Side-chain changes in a minibinder against an AbiEii/AbiGii family protein

A phenylalanine at the start of a short helix was the most distinctive residue of the target site, surrounded by prolines, other nonpolar residues and a few charged side chains. The target was a nucleotidyl transferase AbiEii/AbiGii toxin family protein from Arachidicoccus, possibly a single domain of it, and the binder was a helical protein of 63 residues. Nothing was measured in the laboratory: all structures were computed, and every effect was judged from those predictions.

Target sequence: MTAQSPNVPFAVRTVSPMHCLLEKMLLLHELYRIPEIPSRYIPGTSRHLYDIVHLYDKLQGEGVKIDWNLLNKLRMHRSRWLGRATTVYRESCHRKLCFIPPFRLLGPLMDDYRRLRKEVIFDPSWEFPVLIGRIQQINASLNGIQWPYLENDRHLALLTKTA

Starting binder sequence: MEPSHRRYLKAFAKQVAKQLTPKQRKELKKLLKEFIDAVDSGEEDDDVAYRDFLAKLREMKKQ

The two are predicted to dock like this:
């Protein structure tokens, strides 16, 4: 039924949209939790935001639910690589994952995204603020909450307090 | 405020304004000025100021 076969082990993992989606979510979770993240880490990373929305929409359209067991396996594997990332990965579990960029990164990310749009044909493609709104909606859905449009919230605290 | 953040706020305001009345657009300008002033003062974290700005914007859109 699927195109994957048991005899191509690494290809199976690299072809899965769910695996790619979860990897990108974890990547951004880790990235956005680096205090005072250097600007040199931002170029090239806006594509992950775009890919998250694209992959999520594809999976939702196919009725595929999030594979939480796979997320946990990926999380534990990545935590070994970061050494001192136990605190970061304690917060990347179910209902605590956060891949919403903090405000200080939104400007550089928008510049990166505009370059990406010019250099690669994305039809249709969202304006950056719309893309961020979708990211916020997806992140809230994974955490089981309603999310205010375009807010950065590391869990449920902002929604329960209402500013 | 950094030039890249100003570019982001311009793009954000353009998207939000598409769905606003003229009265609401004037309020958006006031809220943006308050947010920019808060960031320039440095009295609190930029992300906190941004969340406050978004909360006020959401309240404005309700009524």
């Amino acid at each position: 039924m699927t195109a994957q076969s048991p005899n191509v082990p690494f290809a199976v993992r690299t072809v899965s949209p769910m695996h790619c989606l979860l990897e990108k979510m974890l990547l951004l979770h880790e990235l956005y939790r680096i205090p005072e993240i250097p600007s040199r880490y931002i170029p090239g990373t806006s594509r992950h935001l775009y890919d998250i929305v694209h992959l999520y929409d594809k999976l939702q359209g196919e009725g595929v639910k999030i594979d939480w067991n796979l997320l946990n396996k990926l999380r534990m594997h990545r935590s070994r690589w970061l050494g001192r990332a136990t605190t970061v990965y304690r917060e990347s579990c179910h209902r605590k994952l956060c891949f919403i960029p903090p405000f200080r990164l939104l400007g550089p990310l928008m510049d990166d995204y505009r370059r990406l749009r010019k250099e690669v044909i994305f039809d249709p493609s969202w304006e950056f603020p719309v893309l961020i709104g979708r990211i916020q909606q997806i992140n809230a859905s994974l955490n089981g909450i309603q999310w205010p449009y375009l807010e950065n919230d590391r869990h449920l605290a902002l929604l329960t307090k209402t500013a | 405020m950094e030039p890249s953040h100003r570019r982001y706020l311009k793009a954000f305001a353009k998207q939000v304004a598409k769905q606003l009345t003229p009265k609401q657009r004037k309020e958006l300008k006031k809220l943006l000025k308050e947010f920019i002033d808060a960031v320039d003062s440095g009295e609190e974290d930029d992300d906190v100021a941004y969340r406050d700005f978004l909360a006020k914007l959401r309240e404005m859109k309700k009524q």

In the starting model, that phenylalanine, target Phe103, lay against binder His5 in helix 1, Phe35 in helix 2 and Tyr50 in helix 3. Helix 1 continued across a nonpolar patch formed by target Leu106, Met110, Phe128 and Pro129. Salt bridges joined binder Arg7 to target Asp111 and binder Asp47 to target Arg104. Each trial was made from, and compared with, the best design at that point, called the parent.

Trial 1. Following the change of binder Tyr50 to Ala, the complex was predicted to be less stable. The tyrosine in helix 3 had rested against target Phe103 and Leu106, whereas alanine made no consistent contact. The hydrogen bond from binder Asp47 to the Phe103 backbone also disappeared. The ring probably both covered these nonpolar residues and steadied the neighboring bond, which a methyl group was too small to do. The starting design remained the parent.

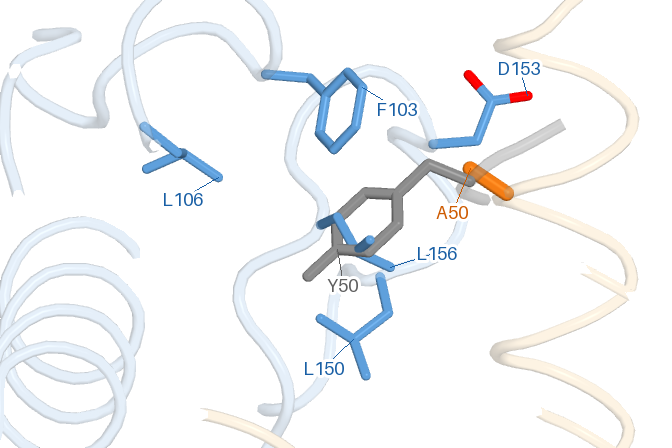
Binder Tyr50 to Ala near target Phe103 and Leu106, with the old side chain in gray, the new one in orange and target residues in blue. These views use one predicted model apiece and draw its polar contacts as dashes; a bond that most other predictions lack is treated as absent in the text.

Trial 2. The variant combining binder Arg7 to Tyr and Asp47 to Val was predicted to bind far less avidly than the parent. Arg7 in helix 1 had paired with target Asp111. Asp47 in helix 3 had touched target Pro102, bonded to the Phe103 backbone and paired with Arg104. The variant could not be placed reliably on the target, so its contacts were unknown. Removing both charged partners was a plausible cause, but neither change could be blamed individually, and both were dropped.

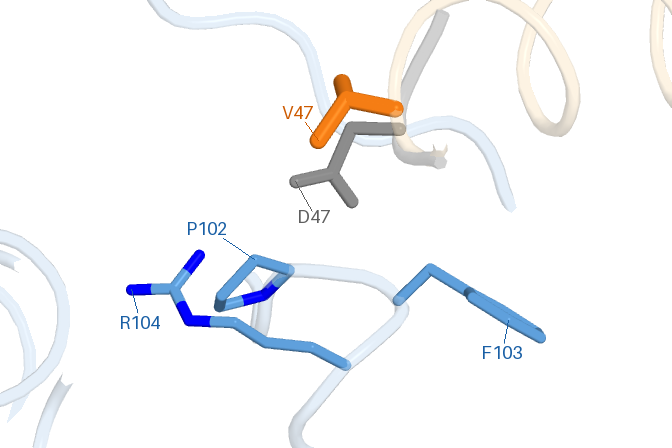
Binder Asp47 to Val near target Pro102, Phe103 and Arg104, with the variant superimposed on the parent's pose.

Trial 3. With binder Leu54 changed to Ile, modelled binding was about as strong as in the parent. Neither isomer held a lasting contact with the target from this helix 3 position, although the binder shifted on the site. Moving the branch point of an unengaged side chain apparently mattered little, and Leu54 was retained.

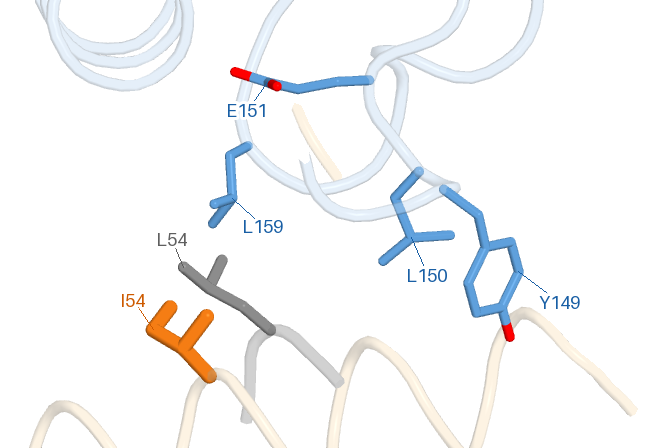
Binder Leu54 to Ile, shown with target Tyr149, Leu150, Glu151 and Leu159.

Trial 4. For the variant with binder His5 to Tyr and Leu54 to Met, predicted affinity fell sharply. Tyr5 preserved the histidine's contacts with target Phe103 and Arg104, including the hydrogen bond to the Arg104 backbone, and also reached Gly107 and Pro108. Met54, like leucine, found no stable partner, and the binding pose moved. The larger ring may have displaced helix 1, but the contacts did not explain the loss and the two changes were not tested separately. Neither was kept.

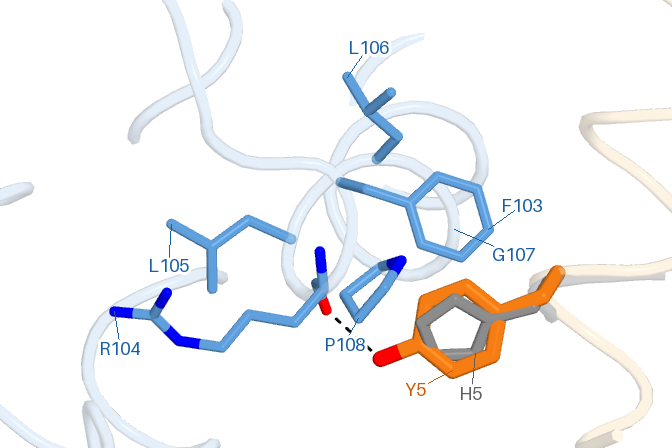
Binder His5 to Tyr beside target Phe103, Arg104, Gly107 and Pro108.

Trial 5. Changing binder Leu9 to Trp appeared inconsequential for predicted binding. Leu9 in helix 1 had only grazed target Phe103, and the tryptophan grazed His155 instead as the binder repositioned. Binder Tyr8 gained a hydrogen bond to target His155, and binder Phe12 met His155 and Leu158, while binder Asp47 lost its bond to the Phe103 backbone. These gains and losses may have offset each other. The parent was unchanged.

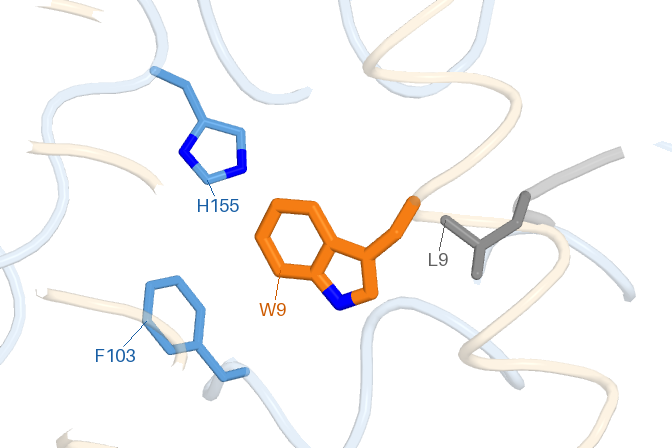
Binder Leu9 to Trp, shown with target Phe103 and His155.

Trial 6. The variant with binder Arg51 to His gained affinity in the prediction. Arg51 in helix 3 had lain against target Leu158, whereas the histidine settled on Leu150 in an altered pose. A compact, largely neutral ring may have suited this leucine-bearing surface better than a long, charged side chain. The variant became the parent.

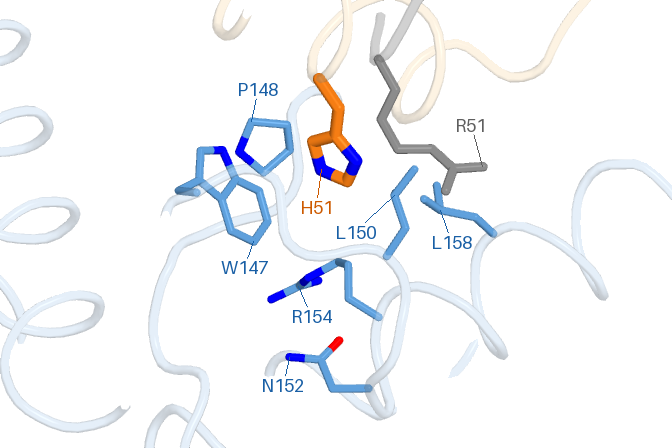
Binder Arg51 to His, with target residues including Leu150 and Leu158.

Trial 7. After binder Leu54 was changed to Gln, the computed complex was more stable. In the new parent, Leu54 had just brushed target Gln136. Glutamine packed against target Pro148, as did binder Ala55, and binder His51 now contacted target Tyr149 and hydrogen-bonded to its backbone. An unbranched side chain with a polar tip may have let helix 3 settle against this part of the target in a way that leucine did not. Gln54 was carried forward with His51.

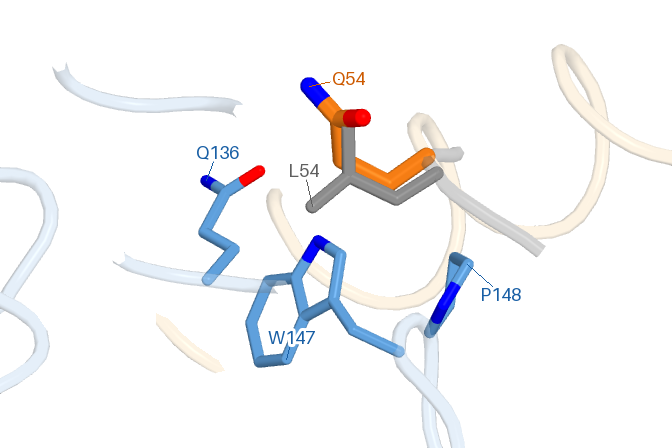
Binder Leu54 to Gln near target Gln136, Trp147 and Pro148.

Trial 8. The variant with binder His5 to Asp and Gln15 to Glu was expected to bind more avidly than the parent. Asp5 stayed against target Phe103 and exchanged the histidine's hydrogen bond to the Arg104 backbone for a salt bridge with that arginine. Binder Asp46 also paired with Arg104, and binder Ala11 met target Met110. Further along helix 1, Glu15 kept the glutamine's contacts with target Glu127, Pro129 and Val130, but brought its negative charge close to that of Glu127. The His51 bond to target Tyr149 and the contacts of Gln54 and Ala55 with Pro148 were lost. Better charge pairing around Arg104 was a plausible source of the gain, although neither change was isolated. Both entered the parent.

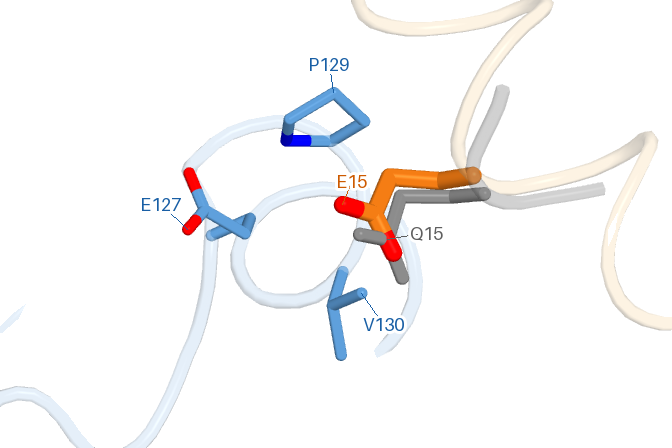
Binder Gln15 to Glu beside target Glu127, Pro129 and Val130.

Trial 9. With binder Ser4 changed to Ala, the design was predicted to bind as strongly as the parent. Both small residues sat against target Gly107 from the start of helix 1, suggesting that the serine hydroxyl was dispensable. In helix 3, binder Gln54 regained target Pro148 and binder Arg58 bonded to the Trp147 backbone, without evident benefit. Ser4 stayed.

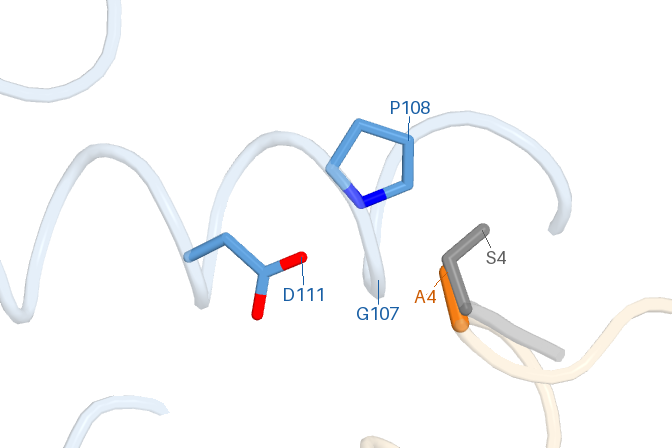
Binder Ser4 to Ala near target Gly107, Pro108 and Asp111.

Trial 10. For binder Ala11 to Val, computed affinity roughly matched that of the parent. Valine kept the contact with target Met110 and extended to Pro129, but binder Tyr8 lost its own contact with that proline. One helix 1 residue seemed simply to take over the surface from another, and the change was not adopted.

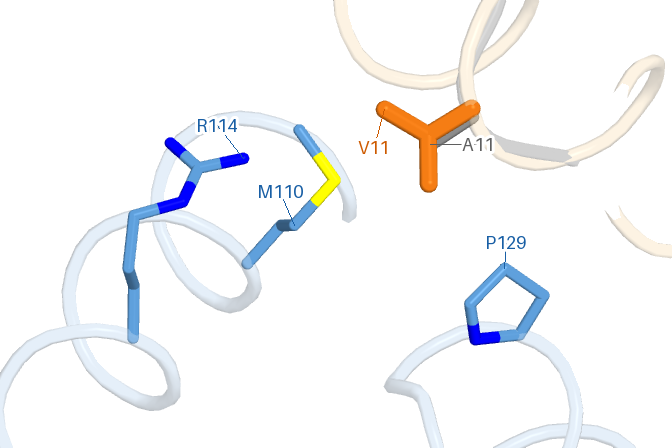
Binder Ala11 to Val, shown with target Met110, Arg114 and Pro129.

Trial 11. Combining binder Ser4 to Ala with Tyr8 to Phe seemed to have little bearing on predicted binding. Ala4 touched target Pro108 as well as Gly107. Phe8 retained the tyrosine's packing with target Leu106, Phe128 and Pro129 but not Met110, and binder Ala55 returned to target Pro148. Because Ala4 alone had been neutral, the result suggested that position 8 could do without its hydroxyl, consistent with its nonpolar surroundings. The parent stood.

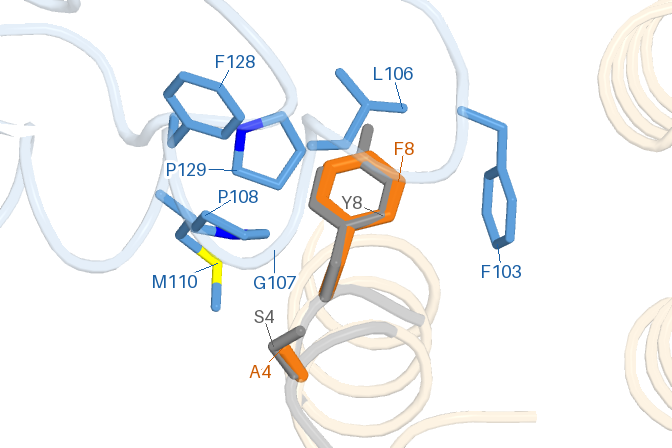
Binder Tyr8 to Phe and Ser4 to Ala, with target Leu106, Gly107, Pro108, Met110, Phe128 and Pro129.

Trial 12. The variant with binder Ala11 to Ile kept about the same predicted affinity. Like valine, isoleucine added target Pro129 to the existing Met110 contact while binder Tyr8 let go of the proline. The position evidently had room for a larger aliphatic group but drew no advantage from it, and Ala11 was retained.

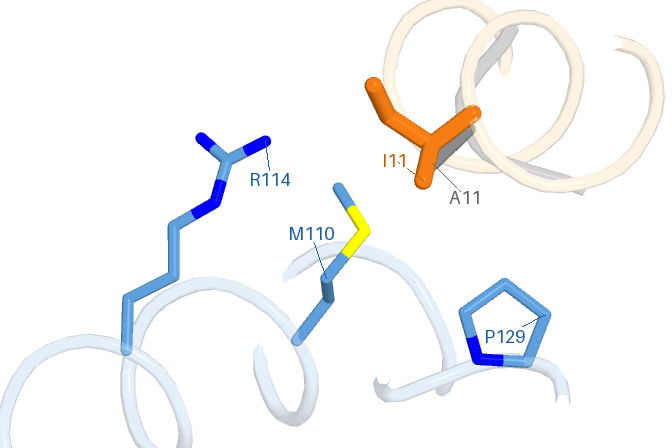
Binder Ala11 to Ile, shown with target Met110, Arg114 and Pro129.

Trial 13. Following the changes of binder Met1 to Leu and Asp46 to Gly, the modelled complex was less stable. At the amino terminus, leucine lay against target Phe103 as methionine had. Gly46 in helix 3 could not pair with target Arg104 and made only marginal contact with Phe103. Binder Asp5 also lost its salt bridge to Arg104, while binder Asp47 took up the arginine and left target Pro102. Disrupted charge pairing, perhaps compounded by glycine's poor helix propensity, was the likelier cause, though an effect of Leu1 could not be excluded. Both changes were discarded.

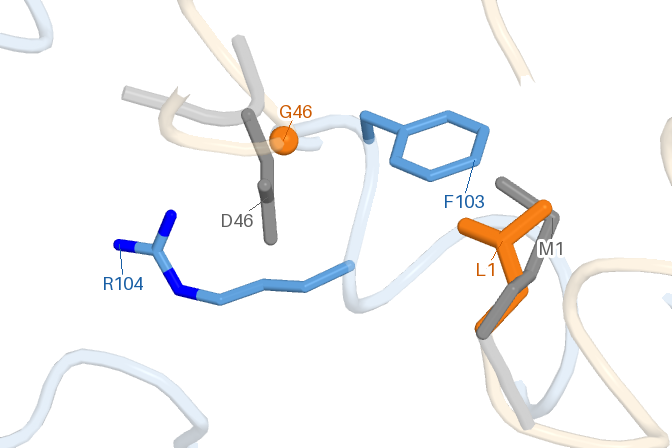
Binder Met1 to Leu and Asp46 to Gly near target Phe103 and Arg104.

Trial 14. The variant with binder Phe12 to Leu and Asp47 to Asn was likely, by prediction, to bind about as well as the parent. Leu12 in helix 1 covered target Pro129 as phenylalanine had. Asn47 maintained the contact with target Pro102 and the hydrogen bond to the Phe103 backbone, and added His155. With Asp5 and Asp46 pairing with target Arg104 in this parent, position 47 appeared to need a hydrogen-bonding group more than a charge. Neither change was carried forward.

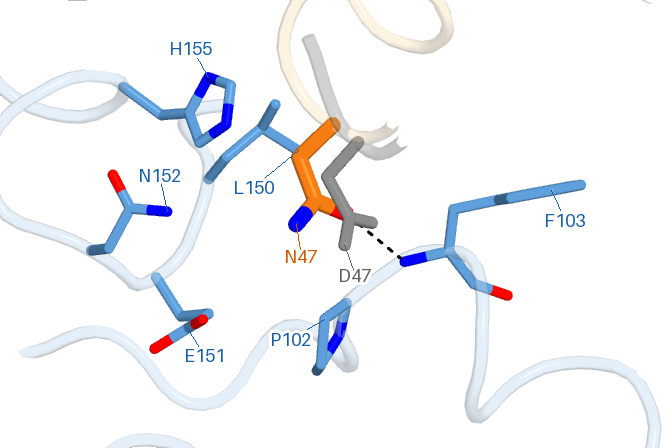
Binder Asp47 to Asn, with target residues including Pro102, Phe103 and His155.

Trial 15. With binder Glu2 changed to Gln, computed binding strength stayed close to that of the parent. Both side chains only skimmed target Arg104 from the amino-terminal loop, so the lost charge had probably contributed little. A new contact between binder Arg58 and target Gln146 brought no clear gain, and Glu2 remained.

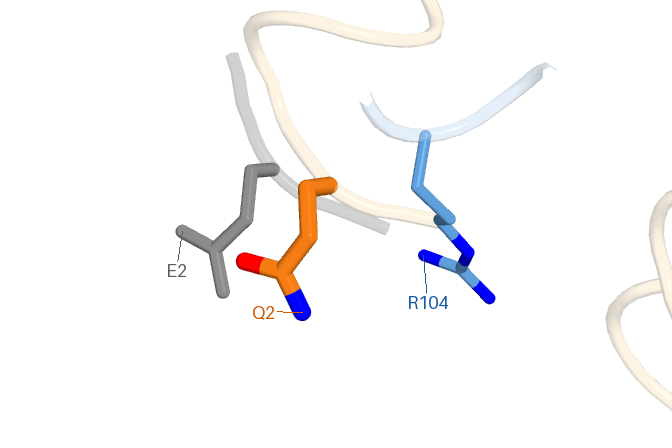
Binder Glu2 to Gln near target Arg104.

Trial 16. For binder Phe35 to Tyr, predicted affinity dropped steeply. The helix 2 ring still contacted target Phe103, but the binder moved: Met1 and Asp5 both lost Phe103, and Asp5 lost its salt bridge with target Arg104. The added hydroxyl probably could not be accommodated in the close packing around Phe103 without disturbing the start of the binder. The change was rejected.

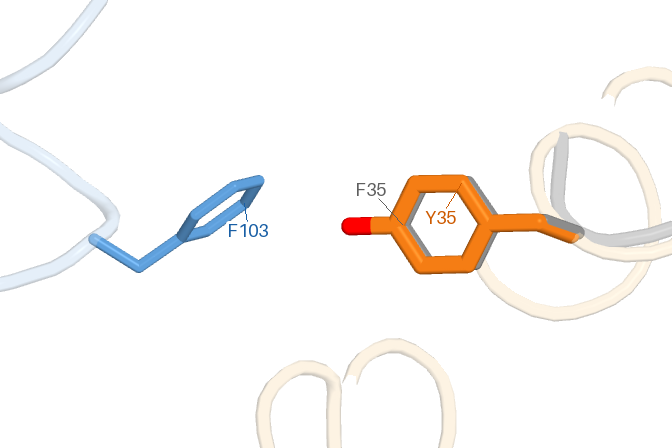
Binder Phe35 to Tyr beside target Phe103, with the parent superimposed on the variant's pose.

Trial 17. Changing binder Ser4 to Asp seemed immaterial to modelled binding. The side chain moved from target Gly107 to Pro108 and came near the like-charged Asp111. Any repulsion was apparently small, perhaps because water could screen the charges at the edge of the interface. The parent was retained.

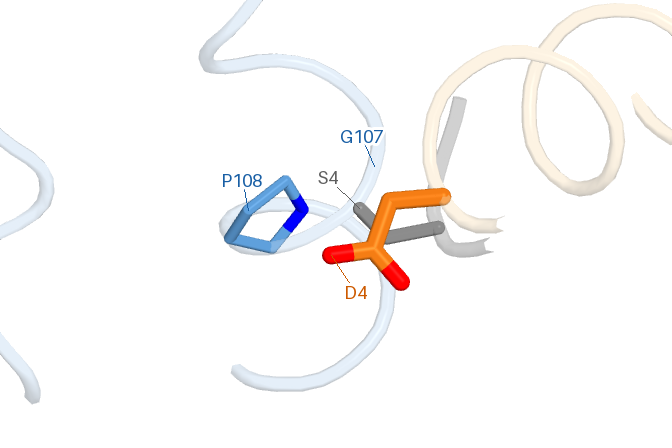
Binder Ser4 to Asp near target Gly107 and Pro108.

The best design overall was the one from trial 8, carrying His5 to Asp, Gln15 to Glu, Arg51 to His and Leu54 to Gln. It was predicted to bind far better than the starting design, and its interface was modelled with confidence.

Final binder sequence: MEPSDRRYLKAFAKEVAKQLTPKQRKELKKLLKEFIDAVDSGEEDDDVAYHDFQAKLREMKKQ

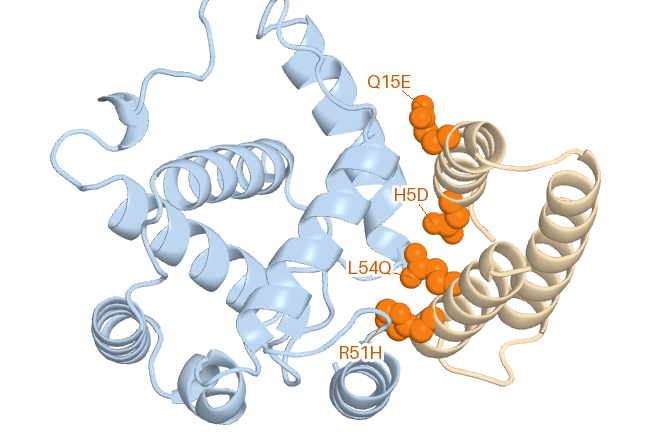
The final complex, with the target in pale blue, the binder in pale orange and side chains that differ from the start as orange spheres.

Taken together, the predictions favored a binder that enclosed target Phe103 in closely fitted side chains. Binder Phe35 and Tyr50 were central, accompanied by Met1, Asp5 and Leu9. Adding a hydroxyl at position 35 and cutting position 50 back to alanine were both changes to avoid.

The favored designs also met the target's polar groups with complementary partners: binder Asp5 and Asp46 at Arg104, binder Arg7 at Asp111, and Asp or Asn at position 47 for the Phe103 backbone. This evidence came from paired changes and was less certain. Tyr5 with Met54, Tyr7 with Val47, and Leu1 with Gly46 were all disfavored combinations.

On helix 3, the predictions preferred His to Arg at position 51 and Gln to Leu at position 54, although their contacts varied between models. In the final complex His51 had no persistent partner, Gln54 lay against target Trp147, and binder Arg58 lay against Pro148. The nonpolar patch under helix 1 was more permissive, accepting Tyr or Phe at position 8, Ala, Val or Ile at 11, and Phe or Leu at 12. Extra bulk at positions 9 and 11, and the changes tried at 2 and 4, brought no predicted benefit.